A leucine on one of the target's helices sits at the heart of this binding site, with greasy side chains around it and glutamates at the edges. Our target is a DRTGG domain-containing protein from an Erysipelotrichaceae bacterium, and our binder is an antibody Fv.

Here is the target: MKISELIEKTGFSLATRNLETEAEVTGVYCGDLLSWVMGRGEPGQAWITVQVHNNVIAVALLREFSCVIIADGAMVSEDLIQKAEEEQLVLIESKLPVYETAQKLNALGL

And here is the starting binder: VH: EVQLQQSGADLVKPGASVKLSCTASGFTDGDYLIHWVKQRPEQGLEWIGRIYMAYGLVKYDPKFQGKATITTDTSSNTAYLQLSSLTSEDTAVYYCASFDLMSSTPFTYWGQGTSVTVSS VL: DIQMTQSPASLSASVGETVTITCRASGNIFKRLAWYQQKQGKSPQLLVYSASSLEDGVPSRFSGSGSGTQYSLKINSLQPEDFGSYYCQHVRISTVTFGGGTKLEIK

Here is the predicted structure of the unmutated complex.
Amino acid sequence: MKISELIEKTGFSLATRNLETEAEVTGVYCGDLLSWVMGRGEPGQAWITVQVHNNVIAVALLREFSCVIIADGAMVSEDLIQKAEEEQLVLIESKLPVYETAQKLNALGL
Amino acid sequence: EVQLQQSGADLVKPGASVKLSCTASGFTDGDYLIHWVKQRPEQGLEWIGRIYMAYGLVKYDPKFQGKATITTDTSSNTAYLQLSSLTSEDTAVYYCASFDLMSSTPFTYWGQGTSVTVSS
Amino acid sequence: DIQMTQSPASLSASVGETVTITCRASGNIFKRLAWYQQKQGKSPQLLVYSASSLEDGVPSRFSGSGSGTQYSLKINSLQPEDFGSYYCQHVRISTVTFGGGTKLEIK
């Protein structure tokens, strides 16, 4: 499933509006403890987290996540968006809590 | 202070393999990247790939997929570059360089380079 | 992926001249560009990061500039120790891309 299709079907908001959304999403990883995410994530996964620290970008790029979904309406600053766009990392926002965000993706077959 | 010490020069035959090392000191943990860079005689710098030392996460330039294998020994803060099926085009100096994940300054620290010569 | 085109490939100049080396990216790189100097037989050394910030210890006759897809390294009043090779680099957290290099030789 392409990121663009994921956004359309979930109704989540694209925070990084200047980026292309054609990469494939091959699975989902949920977690906020960055050391566990680094150890357990897999390339191509969409990463669901409430973390908004700049280290989110480094973790996502090094694990090769397809995108990051910031859940539970956590505040995504303009600085984080700008840095994500510079690194070509797609950020998406969900107002749903983590579990309900993951349920939407699961319903799509992820 | 960060220092990167590379293994010594190698003279190898075509078709063989070679494994180069880069040992880092001055880091407090494995939360850094080691990049590998190739430079053929009188040629430019080519990025081969990198490894995240703490987790062994590797990324390669597509040109080096299948040629290069990057690994780490976390207990010794050593990254390795293995080159397989050597040809004359693999004759080069190979550098390692470090990258701080929290900095916008790229390769501040470089190893001294390891010369690999492939000849019959 | 972003490709870096560096020009000229070689340059001859005299001591005291001012030279400019350029680097063009195939897409916006947001000033995430570094310049390196490599003297013969030595490892590269960082000169400039973030397009225009000088690394500590680099003489002020070096300056970097640019934005978007176009970047330049300028060397004012060329000194004998400035001869060697120069490389631009697009810097990302996970990967990097070098320009083709510029060999600066004494005329």
């Amino acid at each position: 499933m392409k990121i663009s299709e994921l956004i359309e079907k979930t109704g989540f908001s694209l925070a990084t509006r200047n980026l292309e959304t054609e990469a494939e999403v091959t699975g989902v990883y949920c977690g906020d403890l960055l050391s566990w995410v680094m150890g357990r994530g897999e390339p191509g996964q969409a990463w669901i987290t409430v973390q908004v620290h700049n280290n989110v970008i480094a973790v996502a790029l090094l694990r090769e996540f397809s995108c990051v979904i910031i859940a539970d309406g956590a505040m995504v600053s303009e600085d984080l968006i700008q840095k994500a766009e510079e690194e070509q990392l797609v950020l998406i926002e969900s107002k749903l809590p983590v579990y309900e965000t993951a349920q939407k993706l699961n319903a799509l077959g992820l | 202070e960060v220092q990167l010490q590379q293994s010594g020069a190698d003279l190898v035959k075509p078709g063989a393999s070679v494994k180069l090392s880069c040992t880092a000191s001055g880091f407090t943990d494995g939360d850094y990247l080691i990049h590998w860079v190739k430079q053929r005689p009188e040629q430019g710098l080519e990025w081969i790939g990198r490894i995240y030392m703490a987790y062994g996460l590797v990324k390669y330039d597509p040109k080096f997929q299948g040629k290069a294998t990057i690994t780490t020994d976390t207990s010794s803060n050593t990254a390795y570059l293995q080159l397989s099926s050597l040809t004359s085009e693999d004759t080069a100096v190979y550098y390692c360089a470090s990258f701080d994940l929290m900095s916008s300054t790229p390769f501040t620290y470089w190893g001294q380079g390891t010369s690999v010569t492939v000849s019959s | 992926d972003i490709q870096m085109t560096q020009s000229p490939a070689s340059l001859s100049a005299s001591v005291g001249e001012t030279v400019t080396i350029t680097c063009r990216a195939s897409g916006n790189i947001f000033k995430r560009l570094a310049w390196y100097q490599q003297k013969q037989g030595k490892s590269p050394q960082l000169l400039v990061y973030s397009a225009s910030s000088l690394e500590d210890g680099v003489p002020s006759r070096f300056s970097g500039s640019g934005s978007g897809t176009q970047y330049s390294l300028k060397i004012n009043s060329l000194q004998p120790e400035d001869f060697g090779s120069y490389y631009c680099q697009h810097v990302r957290i996970s990967t990097v891309t070098f320009g083709g290099g510029t060999k600066l030789e004494i005329k």

Numbering runs sequentially along each chain. Binder residues carry VH or VL, and residues without that tag are the target's. The structures and binding effects are all computed, and none has been tested at the bench.

That leucine is L62, and VH L33, VH Y52 and VH L101 gather against it. To one side, CDR-H2 covers M38 and reaches E64. To the other, the VL loops meet E86 and E87. Each round makes swaps in the best design so far, which we call the template.

## Round 1

We begin with VH Y55→K + VL F30→Y + VL S94→D, and scoring suggests far poorer binding. In the template, VH Y55 lies against M38 and G39, VL F30 rests on E86, and VL S94 grazes L61 and L62. The variant has no reliable placement, so we cannot read its contacts. An aspartate beside those leucines may be costly, since charges resist leaving water.

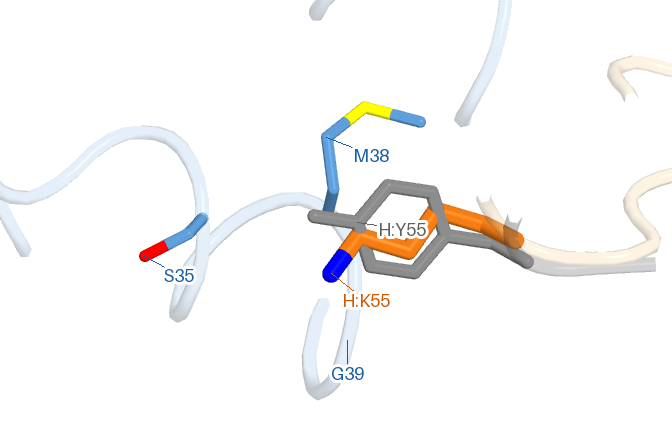
VH Y55→K is overlaid on the template's pose near S35, M38 and G39, with the old side chain gray, the new one orange and target residues blue. Only one of the repeated predictions is pictured each time, with dashes for its possible hydrogen bonds; a bond that most other predictions lack is treated as absent in the text.

## Round 2

The interaction made by VH R50→T + VH Y52→R + VH K59→R is predicted to lose much of its strength. These CDR-H2 swaps replace a light touch on L62, a ring against M38 and L62, and the lysine paired with E64. No trustworthy pose emerges. Putting a charge where the ring covers greasy surface is a plausible cause.

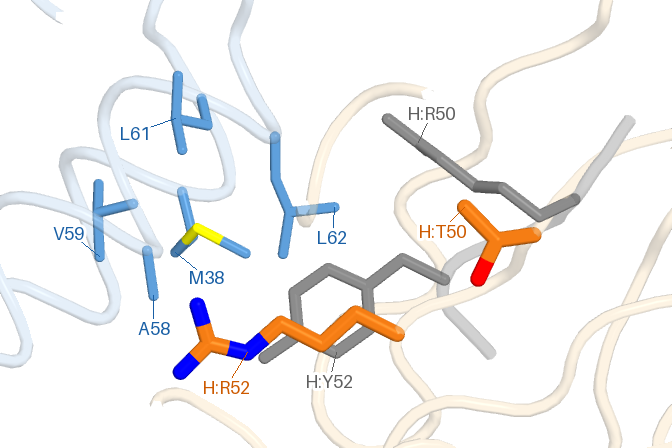
VH Y52→R and VH R50→T are shown with M38, L61 and L62.

## Round 3

When VH Y55→L + VH T108→L + VL R32→K is modeled, the complex is about as stable as before, and we keep the template. VH L55 still meets M38, though no longer G39. VL K32 forms a salt bridge with E86, where the arginine pairs with E87. VH position 108 has no lasting contact either way. The acidic patch seems able to accommodate either positive side chain.

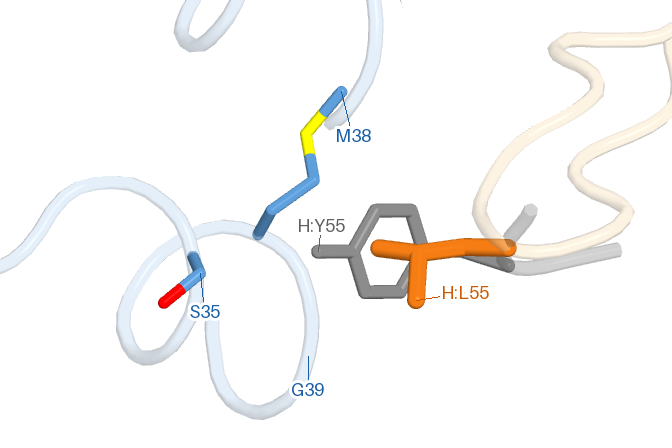
VH Y55→L appears beside S35, M38 and G39.

## Round 4

Scoring VH Y55→R + VH S104→E + VL F30→Y suggests better binding, and this becomes the template. VH R55 stays against M38 and adds a hydrogen bond to the backbone of S35, as suits a long stem with a polar tip. VL Y30 extends the ring's contact from E86 to E85. VH E104, replacing a serine with no steady partner, forms a salt bridge with K83 but sits near the like charge of E87.

Elsewhere, VH L57 picks up L62, while VL R92 loses its hydrogen bond to the E87 backbone. Any of the three swaps could contribute to the gain.

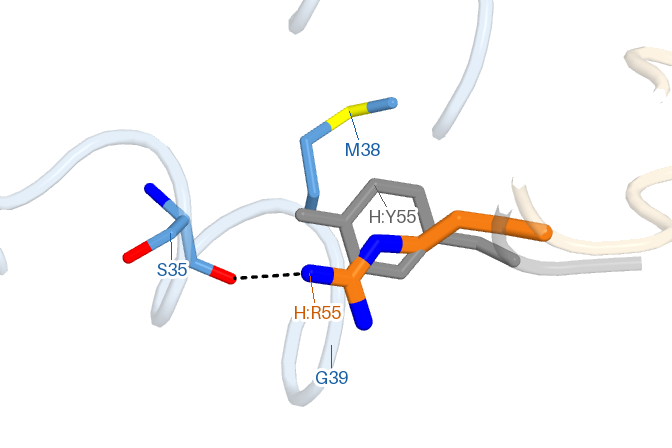
VH Y55→R is drawn with S35, M38 and G39.

## Round 5

With VH V58→R + VH L101→F + VL I93→R, the predicted interaction loses strength against the template. VH position 58 still only brushes E64, and VH F101 keeps L62 while adding A58. VL R93 retains the isoleucine's packing with A58, L61 and E87, and its backbone hydrogen bond to E87. The visible loss is the salt bridge from VH E104 to K83. That may matter, as may a new charge beside L61, but the contacts do not settle it.

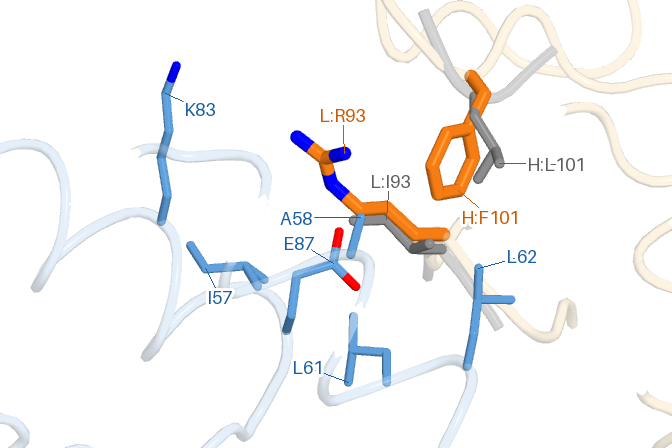
VL I93→R and VH L101→F are shown among A58, L61, L62 and E87.

## Round 6

When VH V58→Y + VL R32→Y + VL I93→Y is modeled, the complex is strongly destabilized and has no dependable pose. VH V58 is only marginally involved at E64, so suspicion falls on the VL swaps. Tyrosine cannot replace the salt bridge from VL R32 to E87, and a ring may crowd the spot VL I93 fills beside A58 and L61.

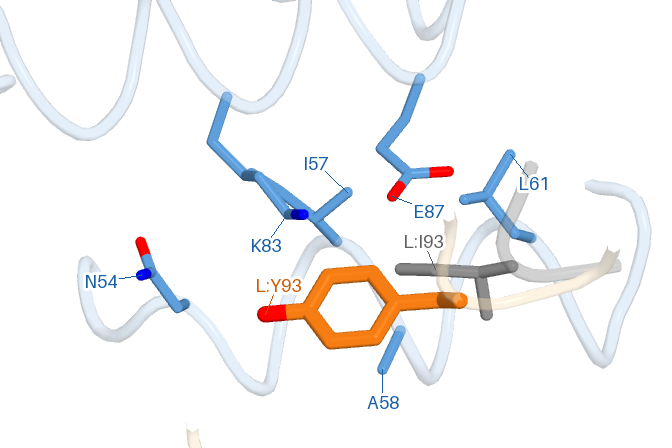
VL I93→Y appears with A58, L61 and E87.

## Round 7

Scoring VH R55→Y + VL S94→L suggests much poorer binding, with the binder's position left uncertain. Restoring tyrosine removes the arginine that bonds to the S35 backbone, yet the starting design docks with that same tyrosine. So the leucine may be at fault too, perhaps being too bulky where VL S94 now sits against L61.

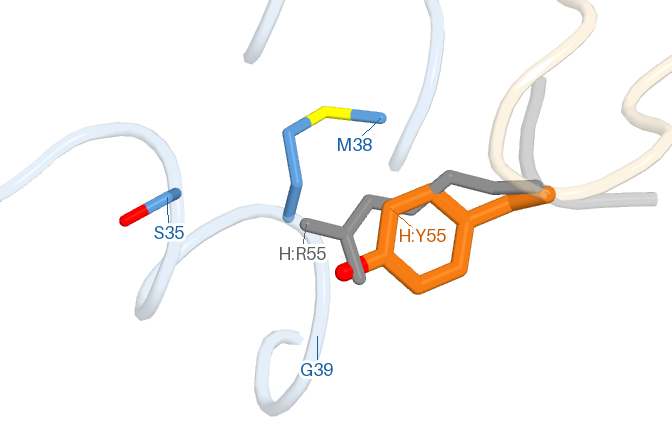
VH R55→Y is shown near S35, M38 and G39.

## Round 8

The interaction made by VH P106→A + VL S94→N is predicted to gain strength, and both swaps join the template. Where the serine simply rests against L61, VL N94 hydrogen-bonds to its backbone, a job well suited to a short amide.

VH position 106 makes no steady contact before or after, although losing proline may let CDR-H3 settle differently. VH M102 now meets N55, VL R32 leans on E86, and VL R92 bonds to the E86 backbone. The bridge from VH E104 to K83 disappears, so it looks dispensable.

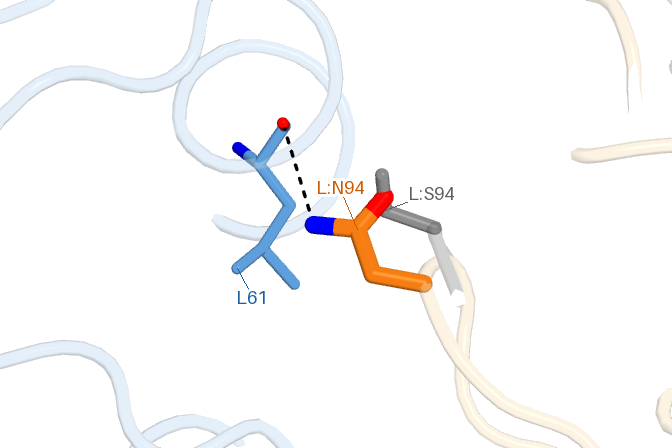
VL S94→N is drawn beside L61.

## Round 9

Modeling VH Y52→G + VH L57→M gives a far less stable complex, with no clear docking arrangement. In the template, VH Y52 covers M38 and L62, while VH L57 lies along L62 and R63. Glycine removes the ring altogether, probably leaving a gap that a flexible methionine nearby cannot fill.

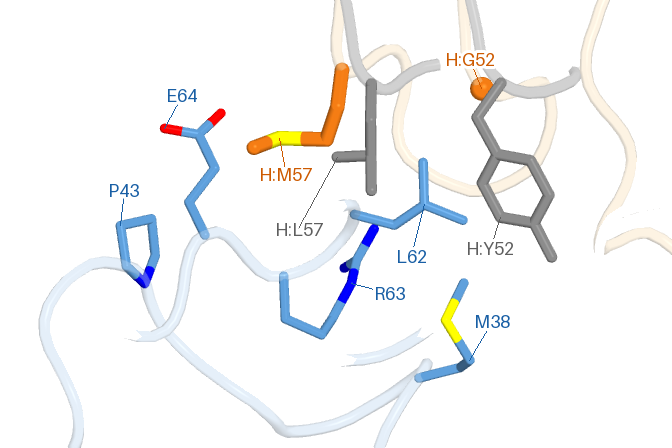
VH L57→M and VH Y52→G appear with M38, L62 and R63.

## Round 10

For VL Y30→N + VL I93→K, scoring points to much weaker binding. The template's VL Y30 lies on Q82 and E86, and VL I93 nestles among A58, L61, L62 and E87. The new contacts cannot be trusted, but asparagine offers less surface and lysine brings charge to a largely greasy spot. Either could hurt.

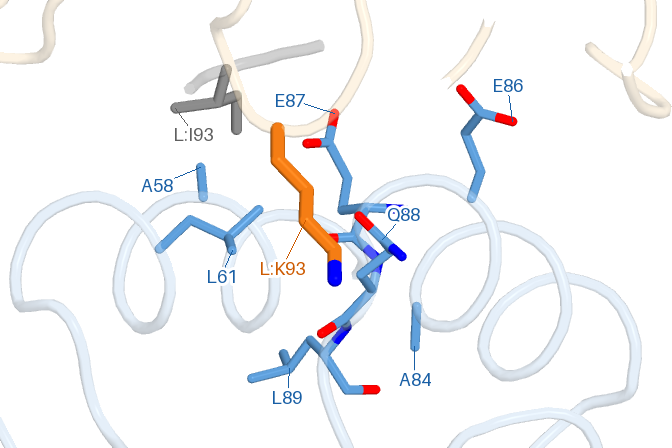
VL I93→K is overlaid on the template's pose near A58, L61 and E87.

## Round 11

With VL H90→K + VL I93→W, the computed interaction weakens sharply, and no convincing pose is found. Tryptophan may be too large for the isoleucine's place against A58 and L61. VL H90 has no regular target partner, so any harm from the lysine could come through the shape of CDR-L3.

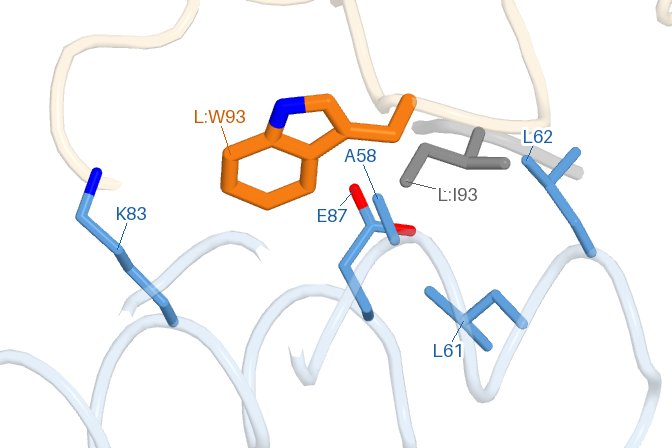
VL I93→W is laid onto the template's pose beside A58, L61, L62 and E87.

## Round 12

When VH L57→W + VH K59→G is modeled, the complex is greatly destabilized and its geometry is unresolved. Glycine cannot make the salt bridge from VH K59 to E64, and tryptophan needs more room than VH L57 takes beside L62 and R63. We cannot separate lost charge from added bulk here.

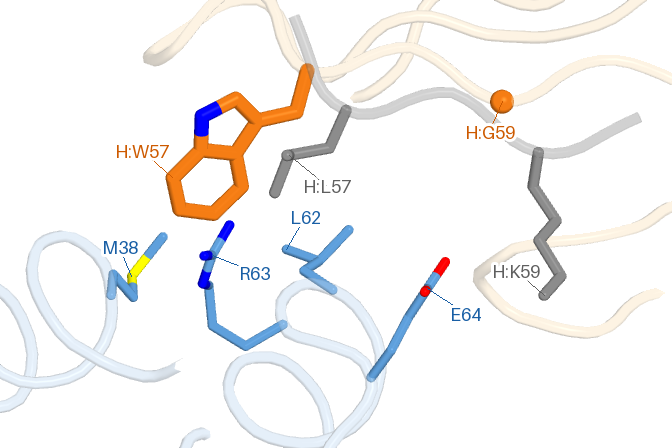
VH L57→W and VH K59→G are shown with L62, R63 and E64.

## Round 13

Scoring VL H90→N + VL N94→M suggests far poorer binding, without a credible placement. Methionine lacks the amide with which VL N94 can bond to the L61 backbone, which offers one explanation. VL H90 makes no sustained target contact, but replacing it might also disturb the loop.

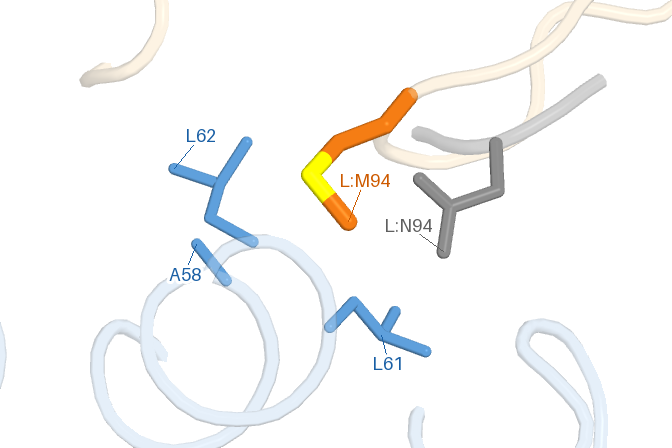
VL N94→M is overlaid on the template's pose with A58, L61 and L62.

## Round 14

The interaction made by VH G30→T + VH D100→N gains predicted strength, and we carry both swaps forward. Neither position, in CDR-H1 and CDR-H3 respectively, holds a contact with the target before or after, so the contacts do not explain this result. Threonine might stiffen its loop, and dropping a negative charge might help near an acidic site, but those are guesses.

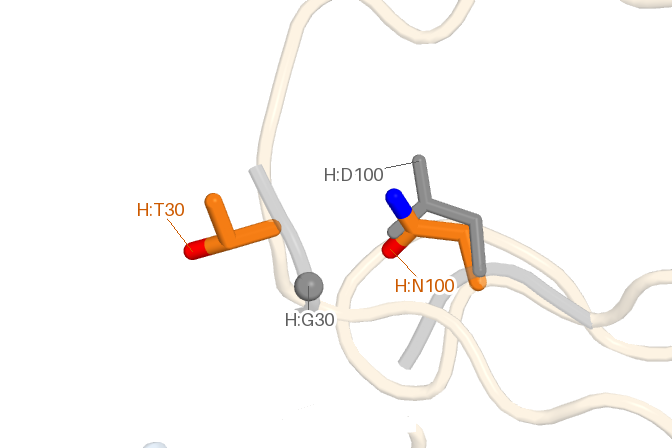
VH G30→T and VH D100→N are shown with the old binder laid onto the new pose and no target residue close enough to draw.

## Round 15

Modeling VH Y52→H + VL I93→L leaves the complex much less stable, with no well-defined pose. Both swaps look mild. But histidine offers M38 and L62 a smaller, more polar ring, and leucine branches differently from the isoleucine against A58, L61 and E87. Exact fit seems to matter at one or both positions.

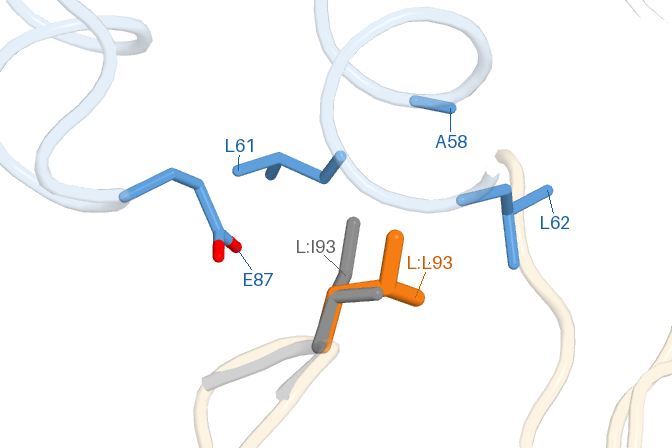
VL I93→L appears among A58, L61, L62 and E87.

## Round 16

Scoring VH R55→K + VL I93→N suggests a large drop in binding, and the variant cannot be placed with confidence. Lysine keeps the charge but may not reproduce the arginine's hold on M38 and the S35 backbone. Asparagine puts a polar group where VL I93 meets A58 and L61, probably a poor match.

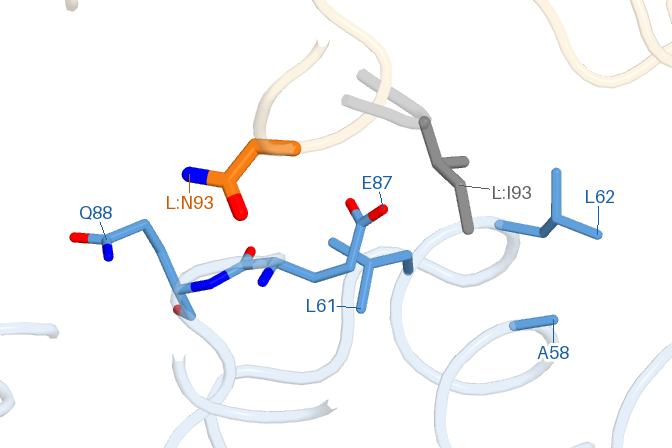
VL I93→N is laid onto the template's pose near A58, L61 and E87.

## What the target asks for

The best design is the template from round 14, predicted to bind far better than the start, with moderate confidence in its modeled interface. It carries VH G30→T + VH Y55→R + VH D100→N + VH S104→E + VH P106→A + VL F30→Y + VL S94→N.

Here is its sequence: VH: EVQLQQSGADLVKPGASVKLSCTASGFTDTDYLIHWVKQRPEQGLEWIGRIYMARGLVKYDPKFQGKATITTDTSSNTAYLQLSSLTSEDTAVYYCASFNLMSETAFTYWGQGTSVTVSS VL: DIQMTQSPASLSASVGETVTITCRASGNIYKRLAWYQQKQGKSPQLLVYSASSLEDGVPSRFSGSGSGTQYSLKINSLQPEDFGSYYCQHVRINTVTFGGGTKLEIK

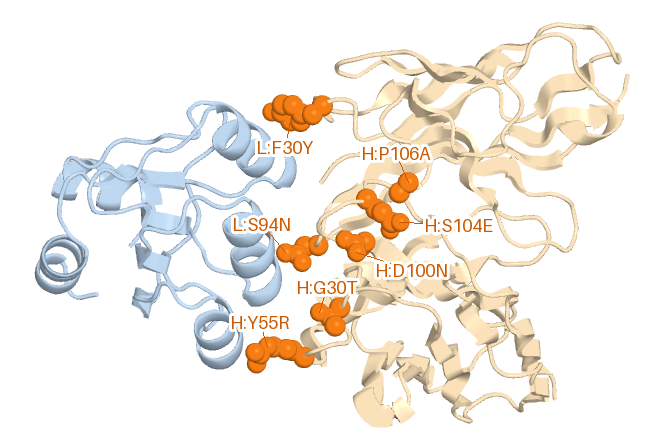
The final complex has the target in pale blue, the binder in pale orange, and side chains that differ from the start as orange spheres.

The predictions favor a greasy center: an aromatic VH Y52 over M38 and L62, VH L57 and VH L101 around L62, VH M102 against N55 and A58, and the branched VL I93 against A58, L61 and E87. Around it, they favor polar side chains that reach target backbone, with VH R55 bonding to S35, VL N94 to L61 and VL R92 to E86. At the acidic edges, they favor positive partners, VH K59 for E64 and VL R32 for E86 and E87, with the ring of VL Y30 alongside.

Because swaps always come in groups, no single one is proven responsible. Still, the predictions argue against replacing VL I93 or VH Y52, even conservatively, against removing the charge at VH K59 or VL R32, and against acidic or larger greasy side chains at VL position 94. They favor keeping the center intact while adjusting the polar rim and the loops behind it.